Student: The target is bacterial guanylate kinase: MIEKDKQSNIFIISGPSGVGKDTLMDIVAENNSDIVHIAITATTRKPRSNETNGINHYFYNEIDFKNLIDQKLLIEWAKVYDNFYGVPYSEITENLNINKKVLLRVDVQGAKRLKNIIPHSKFIFINAESEDDLILRLKKRHENSDTDIQNRINQSKSEINEADWFDYIVINYPDKIDKAVEELTKLLGLLK

The starting minibinder is: NTEEAYRRLRQIKEMLERDPKNAKEAAEKYIAVRQKYGGSDPEVIREFYDVRDLIMRLLRRNQ

Computed backbone of the complex, before any changes:
């Protein structure tokens, strides 16, 4: 259980796929590496050739992941397609204890679960300027099937409909990531 | 041992300063240090996360 007062230093970052959320968060964290931490997740997905256990993710087989669940070592977890993902309490509590602000990168369903667990945290939704902008971004990323692109568009529209319950919305305008970086940095309490 | 963990982590940082292309080797050394010397001292914890963040950033840029 994370104390109410410490929850104000936890930031739940969500937003539709393709909006540039990861890039935005990485820039903010690099600019403020002494006080900002992005939690990595535990997963049953196998590491890619360029990934290392304990660096990119904590990689477990399914049995060991279920042991993490049974030991209550994950604040939040879910099955995503064929793999489990979860956020270790240690990623949060250890970094709060060294006076860092902790950013959790989650999808909307993960954000909903965290709202019940750590409701006094700050919930931030990263959005595109418009649906047309988001659709364009998604099409640029996909080279394969039109059906896959349409499914991702529909999922993203569903996610955008959830934005209104978040505490803050940050718009990542085309070609203006510096503006979004400044806005997110202000929400973390790091600009004068 | 807190001081030994700290010394090993500084050696990893120095390795990366000399040649950032060593990021994959640094990651392997980091995991070994964390397994052997992981602890609860705040200064050691901070150094572990600082080194992990550096390695992750360099691995991303080296691609």
């Amino acid at each position: 259980m994370i104390e109410k007062d410490k929850q104000s230093n936890i930031f739940i970052i969500s937003g539709p796929s393709g909006v540039g959320k990861d890039t935005l968060m990485d820039i903010v964290a690099e600019n403020n590496s002494d006080i900002v931490h992005i939690a990595i997740t535990a997963t049953t997905r196998k590491p890619r050739s360029n990934e290392t256990n304990g660096i990119n993710h904590y990689f477990y087989n399914e049995i060991d992941f279920k042991n993490l669940i049974d030991q209550k070592l994950l604040i939040e977890w879910a099955k995503v397609y064929d793999n489990f993902y979860g956020v270790p309490y240690s990623e949060i509590t250890e970094n709060l204890n060294i006076n860092k602000k902790v950013l959790l990168r989650v999808d909307v369903q993960g954000a909903k679960r965290l709202k019940n667990i750590i409701p006094h945290s700050k919930f931030i939704f990263i959005n595109a300027e418009s649906e047309d902008d988001l659709i364009l971004r998604l099409k640029k990323r996909h080279e394969n099937s039109d059906t896959d692109i349409q499914n991702r568009i529909n999922q993203s529209k569903s996610e955008i409909n959830e934005a209104d319950w978040f505490d803050y919305i940050v718009i990542n305008y085309p070609d203006k990531i510096d503006k979004a970086v400044e806005e997110l940095t202000k929400l973390l309490g790091l600009l004068k | 041992n807190t001081e030994e963990a700290y010394r090993r982590l500084r050696q990893i940082k120095e390795m990366l300063e000399r040649d950032p292309k060593n990021a994959k080797e640094a990651a392997e050394k980091y995991i070994a240090v964390r397994q052997k010397y992981g602890g609860s001292d705040p200064e050691v914890i901070r150094e572990f996360y600082d080194v992990r963040d550096l390695i992750m950033r360099l691995l991303r840029r080296n691609q």

Tutor: Every structure and outcome here is a model's prediction, plausible but untested by experiment.

Student: The first step swaps Y6L and I31L in the binder. Y6 has no steady contact, and I31 rests on target N53 and G54. True or false: predicted binding is weaker than at the start.

Tutor: False; it is stronger, so this becomes the baseline. L6 makes no contact and L31 keeps the same partners. Leucine may suit that loop better, but the contacts don't reveal which swap helps.

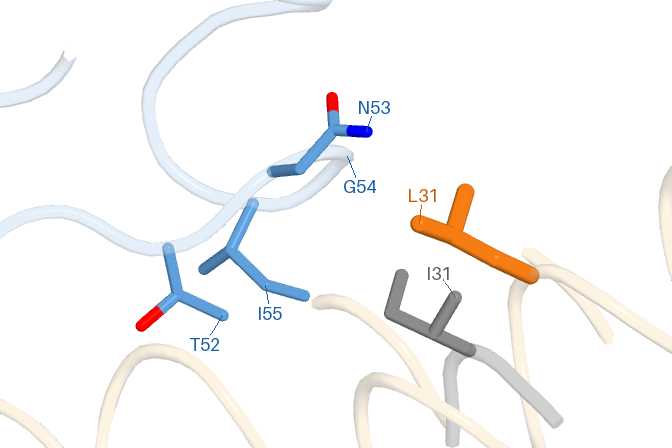
Binder I31L beside target N53 and G54, with the old side chain gray, the new one orange and target residues blue. Dashes in these pictures mark polar contacts in a single prediction; some don't hold up in repeat predictions, and the text doesn't count them.

Student: R46 lies against target I98 and hydrogen-bonds to its backbone; Q63 does likewise with target N50. Briefly: R46K plus Q63R, and binding?

Tutor: Predicted to impair it. Both replacements still touch their partners, but the backbone bonds disappear, which may explain the decline.

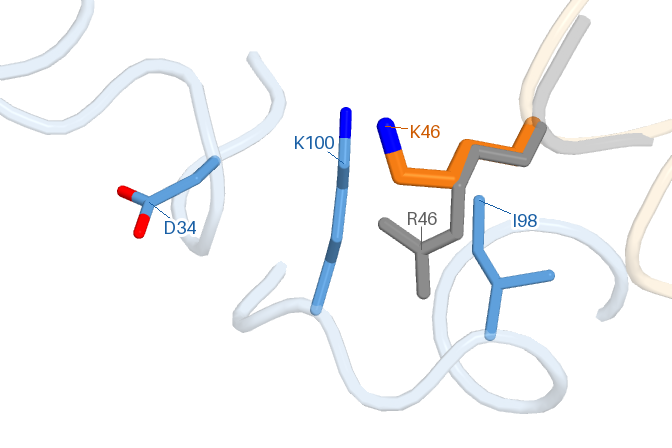
R46K near target I98.

Student: P42 grazes target I98, and I45 contacts E94 and I98. R52 hydrogen-bonds to target H37 and Y58, touches I40 and salt-bridges E91. With P42M, I45Q and R52H, how would the binder fare?

Tutor: Likely far worse than the baseline. No reliable pose emerges, so contacts can't identify the cause.

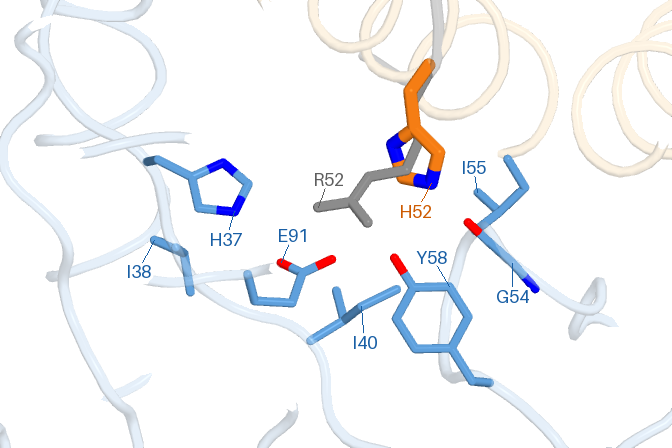
R52H overlaid on the earlier pose, near target H37, Y58 and E91.

Student: Next come I45V, Y49M and R60L. I45 sits on target E94 and I98, Y49 lies against H37, E94 and N95 and hydrogen-bonds to E94, and R60 brushes D26. True or false: predicted binding weakens.

Tutor: True, greatly. V45 keeps its partners and L60 has none, while M49 only skims the surface. Losing tyrosine's broad ring and hydroxyl is a plausible cause.

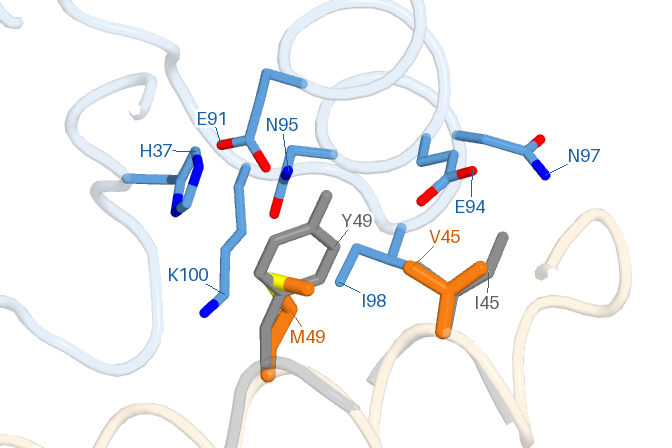
Y49M and I45V near target H37, E94 and I98.

Student: M56 touches target I55, while D50 and L58 have no steady partners. What do D50E, M56R and L58A do to binding?

Tutor: They are predicted to improve it, and all three join the baseline. R56 still touches target I55 and adds a salt bridge to E30. That charge pairing may be the gain, since E50 and A58 make no lasting contact.

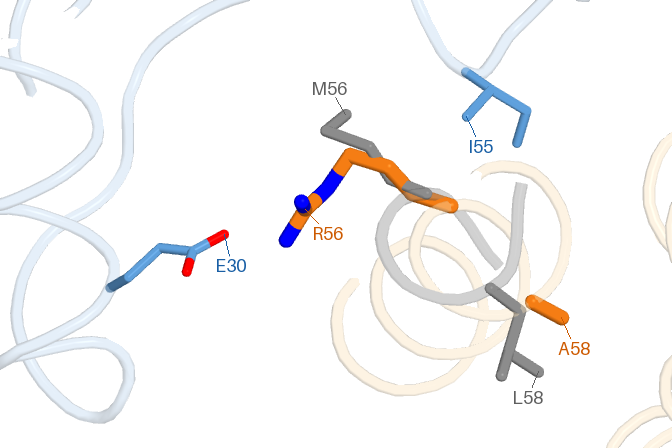
M56R and L58A, with target E30 and I55.

Student: K24 grazes target T52, and L31 rests on N53 and G54. How would K24N with L31F fare?

Tutor: Likely far worse. Both keep their partners, but binder A27 leaves target I55. The larger ring may nudge the binder's second helix out of place.

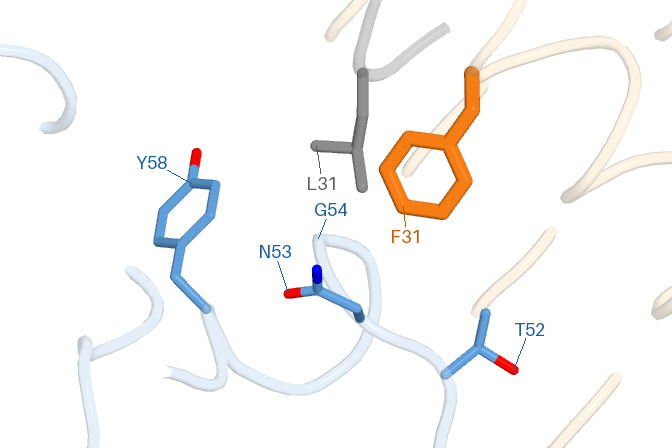
L31F beside target N53 and G54.

Student: A27 sits against target I55, and Q63 bonds to the backbone of N50. True or false: A27Y with Q63L lowers predicted affinity.

Tutor: True, sharply. Y27 adds contact with target T52 and a backbone bond to N53, but binder L31 loses N53 and G54, and L63 cannot hydrogen-bond through its side chain. Tyrosine may wedge the helix away.

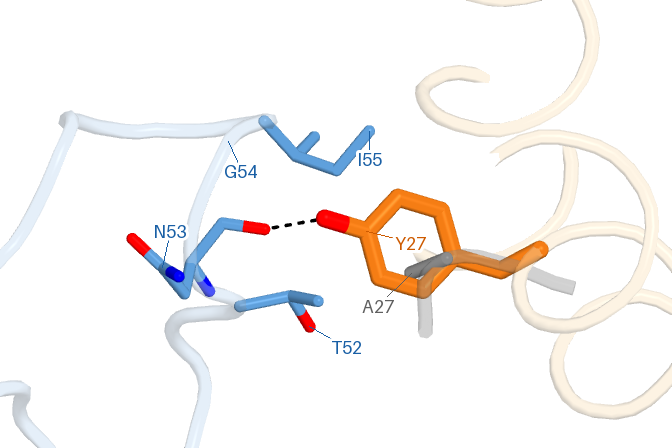
A27Y beside target T52, N53 and I55.

Student: R52 bonds to target H37, Y58 and E91 and lies on I40 and I55; R60 pairs with E30. Briefly: R52F plus R60K?

Tutor: Essentially no predicted effect, so the baseline stays. F52 covers target H37, I40 and I55, K60 has no steady partner, and binder R34 picks up E91. Ring packing and that new salt bridge may offset the lost bonds.

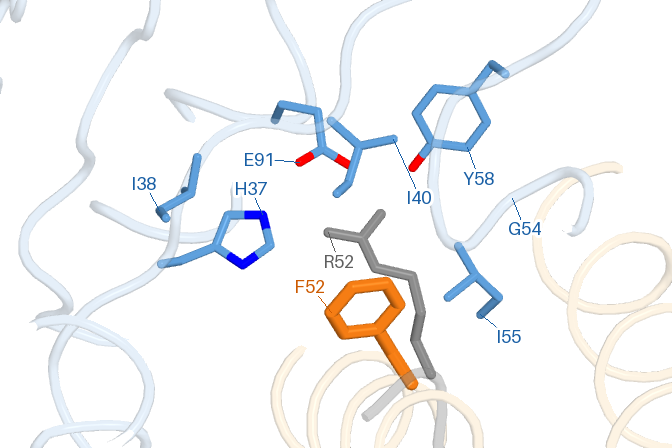
R52F among target H37, I40 and I55.

Student: L31 touches target N53 and G54, and R46 touches I98. How would L31F with R46K fare?

Tutor: Likely far worse. K46 stays on target I98, but F31 only brushes N53, and binder L59 loses T52. Both variants with F31 drop steeply, suggesting limited room, though neither isolates it.

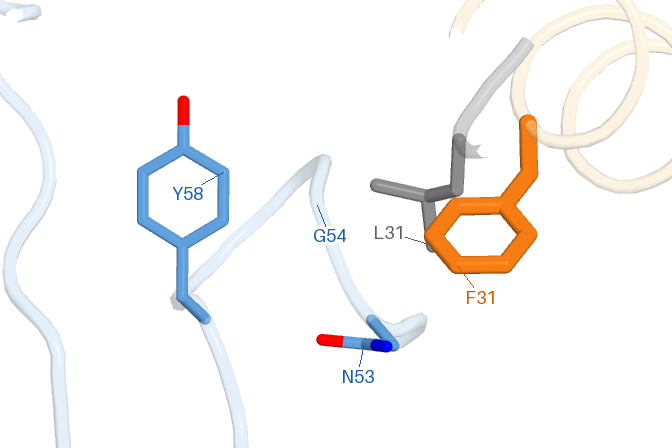
L31F near target N53 and G54.

Student: Now L31I and Y49W, where L31 meets target N53 and G54, and Y49 meets H37, E94 and N95. True or false: the modelled grip loosens.

Tutor: True, by a lot. I31 keeps its partners and W49 still bonds to target E94, but binder R52 loses its bond to Y58 and A27 loses target I55. Tryptophan's bulk may disturb its neighbours, and undoing I31L may also cost something.

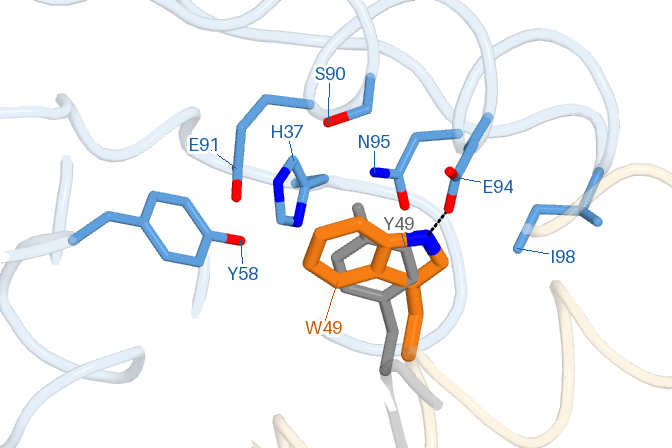
Y49W near target H37, E91, E94 and N95.

Student: I45 lies on target E94, N97 and I98, beside Y49 on H37, E94 and N95. What do I45K and Y49N do?

Tutor: They severely impair predicted binding, leaving no trustworthy pose. Perhaps this patch needs the greasy surface that both swaps remove.

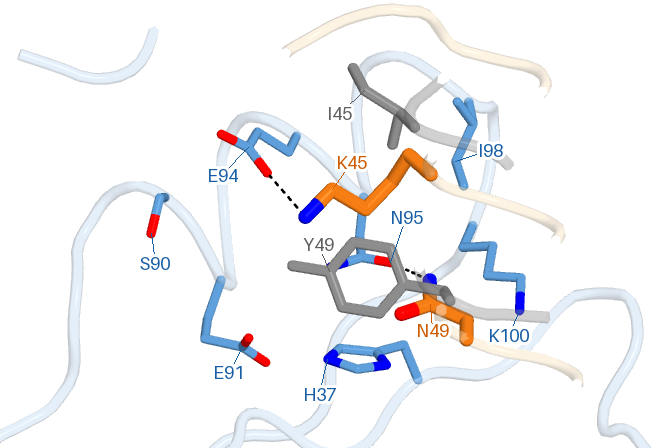
Y49N and I45K near target H37, E94 and I98.

Student: R34 salt-bridges target E94, Y49 hydrogen-bonds to it, and R57 brushes S33. How would R34Y, Y49R and R57Q fare?

Tutor: Likely far worse, and the model cannot place the binder with confidence. Replacing two partners of target E94 at once could be responsible.

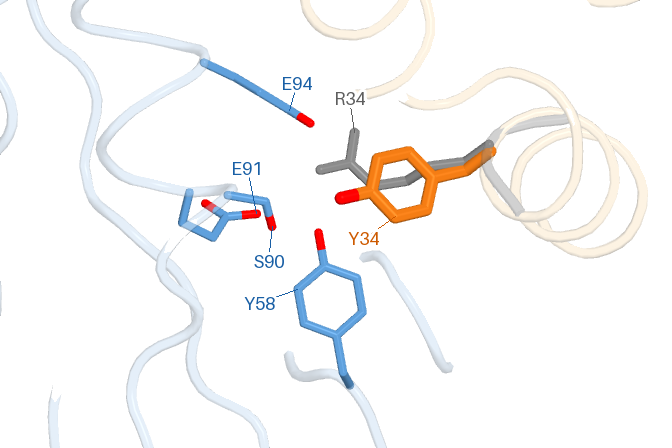
R34Y overlaid on the earlier pose, near target E91 and E94.

Student: R52 bonds to target H37, Y58 and E91, and R57 grazes S33. True or false: R52Y with R57S weakens predicted binding.

Tutor: False; it is roughly equal, and the baseline stays. Y52 covers target H37, I40 and I55 and bonds to the I55 backbone, while S57 has no partner. Binder R34 again takes up target E91. A large ring seems able to stand in for arginine.

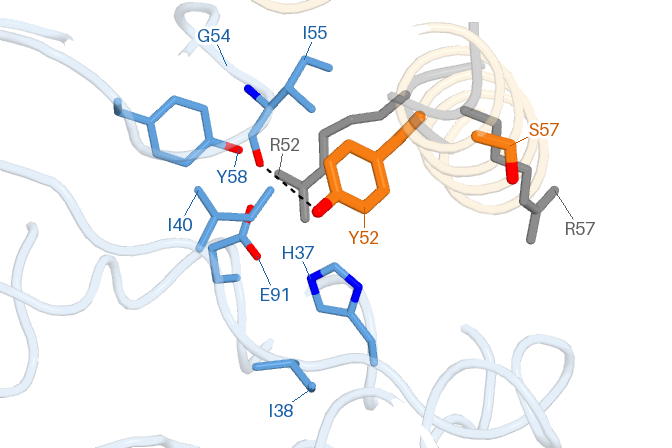
R52Y and R57S, with target H37, I40 and I55.

Student: R46 rests on target I98, and R52 spans H37, I40, I55, Y58 and E91. Briefly: R46H plus R52I?

Tutor: Predicted to impair binding badly. H46 keeps target I98, but I52 touches only I55. Isoleucine probably offers neither arginine's reach nor a large ring's coverage.

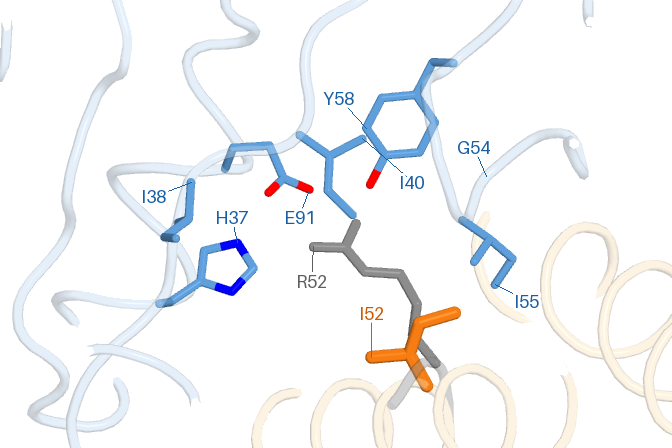
R52I near target H37, I40 and I55.

Student: Y30 just skims target G54, and N62 has no steady contact. How would Y30A with N62Q fare?

Tutor: Likely better, and both enter the baseline. Neither new residue holds the target, though binder R60 gains a salt bridge to D26. Removing the ring may let the binder settle, but the contacts leave the cause uncertain.

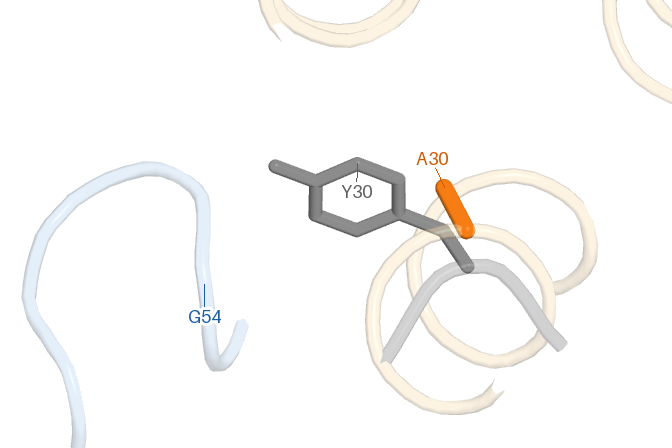
Y30A near target G54.

Student: R34 pairs with target E94, R52 bonds to H37, Y58 and E91, and Q63 to the N50 backbone. True or false: R34K, R52I and Q63K weaken predicted binding.

Tutor: True. K34 keeps its salt bridge, but I52 again reaches only target I55, K63 merely brushes N50, and binder R60 loses D26. The stripped-down contacts at 52 are a likely contributor.

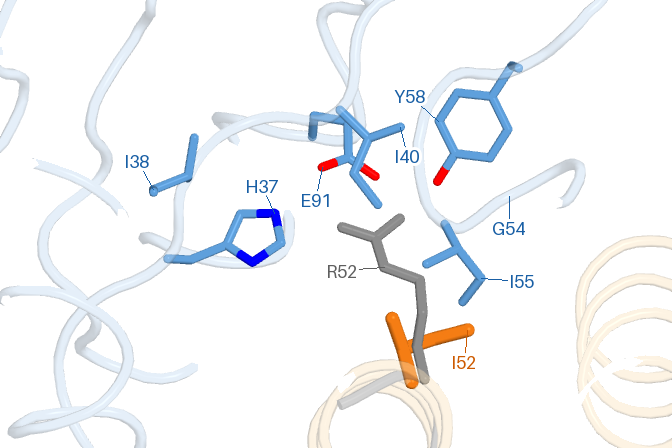
R52I beside target I40, I55 and Y58.

Student: Which design comes out best overall?

Tutor: The one carrying Y6L, Y30A, I31L, D50E, M56R, L58A and N62Q, predicted to bind far better than the start: NTEEALRRLRQIKEMLERDPKNAKEAAEKALAVRQKYGGSDPEVIREFYEVRDLIRRALRRQQ

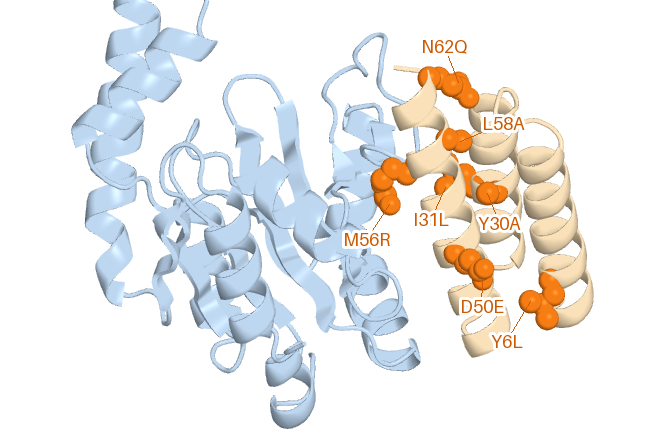
The final complex, with the target pale blue, the binder pale orange and side chains changed from the start as orange spheres.

Student: So what does this target want from a binder?

Tutor: The predictions favor a third helix with a greasy residue at 45 against target I98, tyrosine at 49 against H37, E94 and N95, and arginine or a large ring such as phenylalanine or tyrosine at 52, over I40 and I55. Binder I55, R56 and L59 also cover target I55.

On the second helix, they favor alanine at 27 and 30 and leucine at 31, facing the target's loop from T52 to I55. Around the edges, binder R34, R57 and R60 meet the acidic target residues E94, E30 and D26, R46 rests on I98, and Q63 bonds to the N50 backbone.

They argue against rings at 27 or 31, isoleucine or histidine at 52, and replacing Y49, R46 or Q63. Every step changes several residues together, so these single-position preferences remain inferences.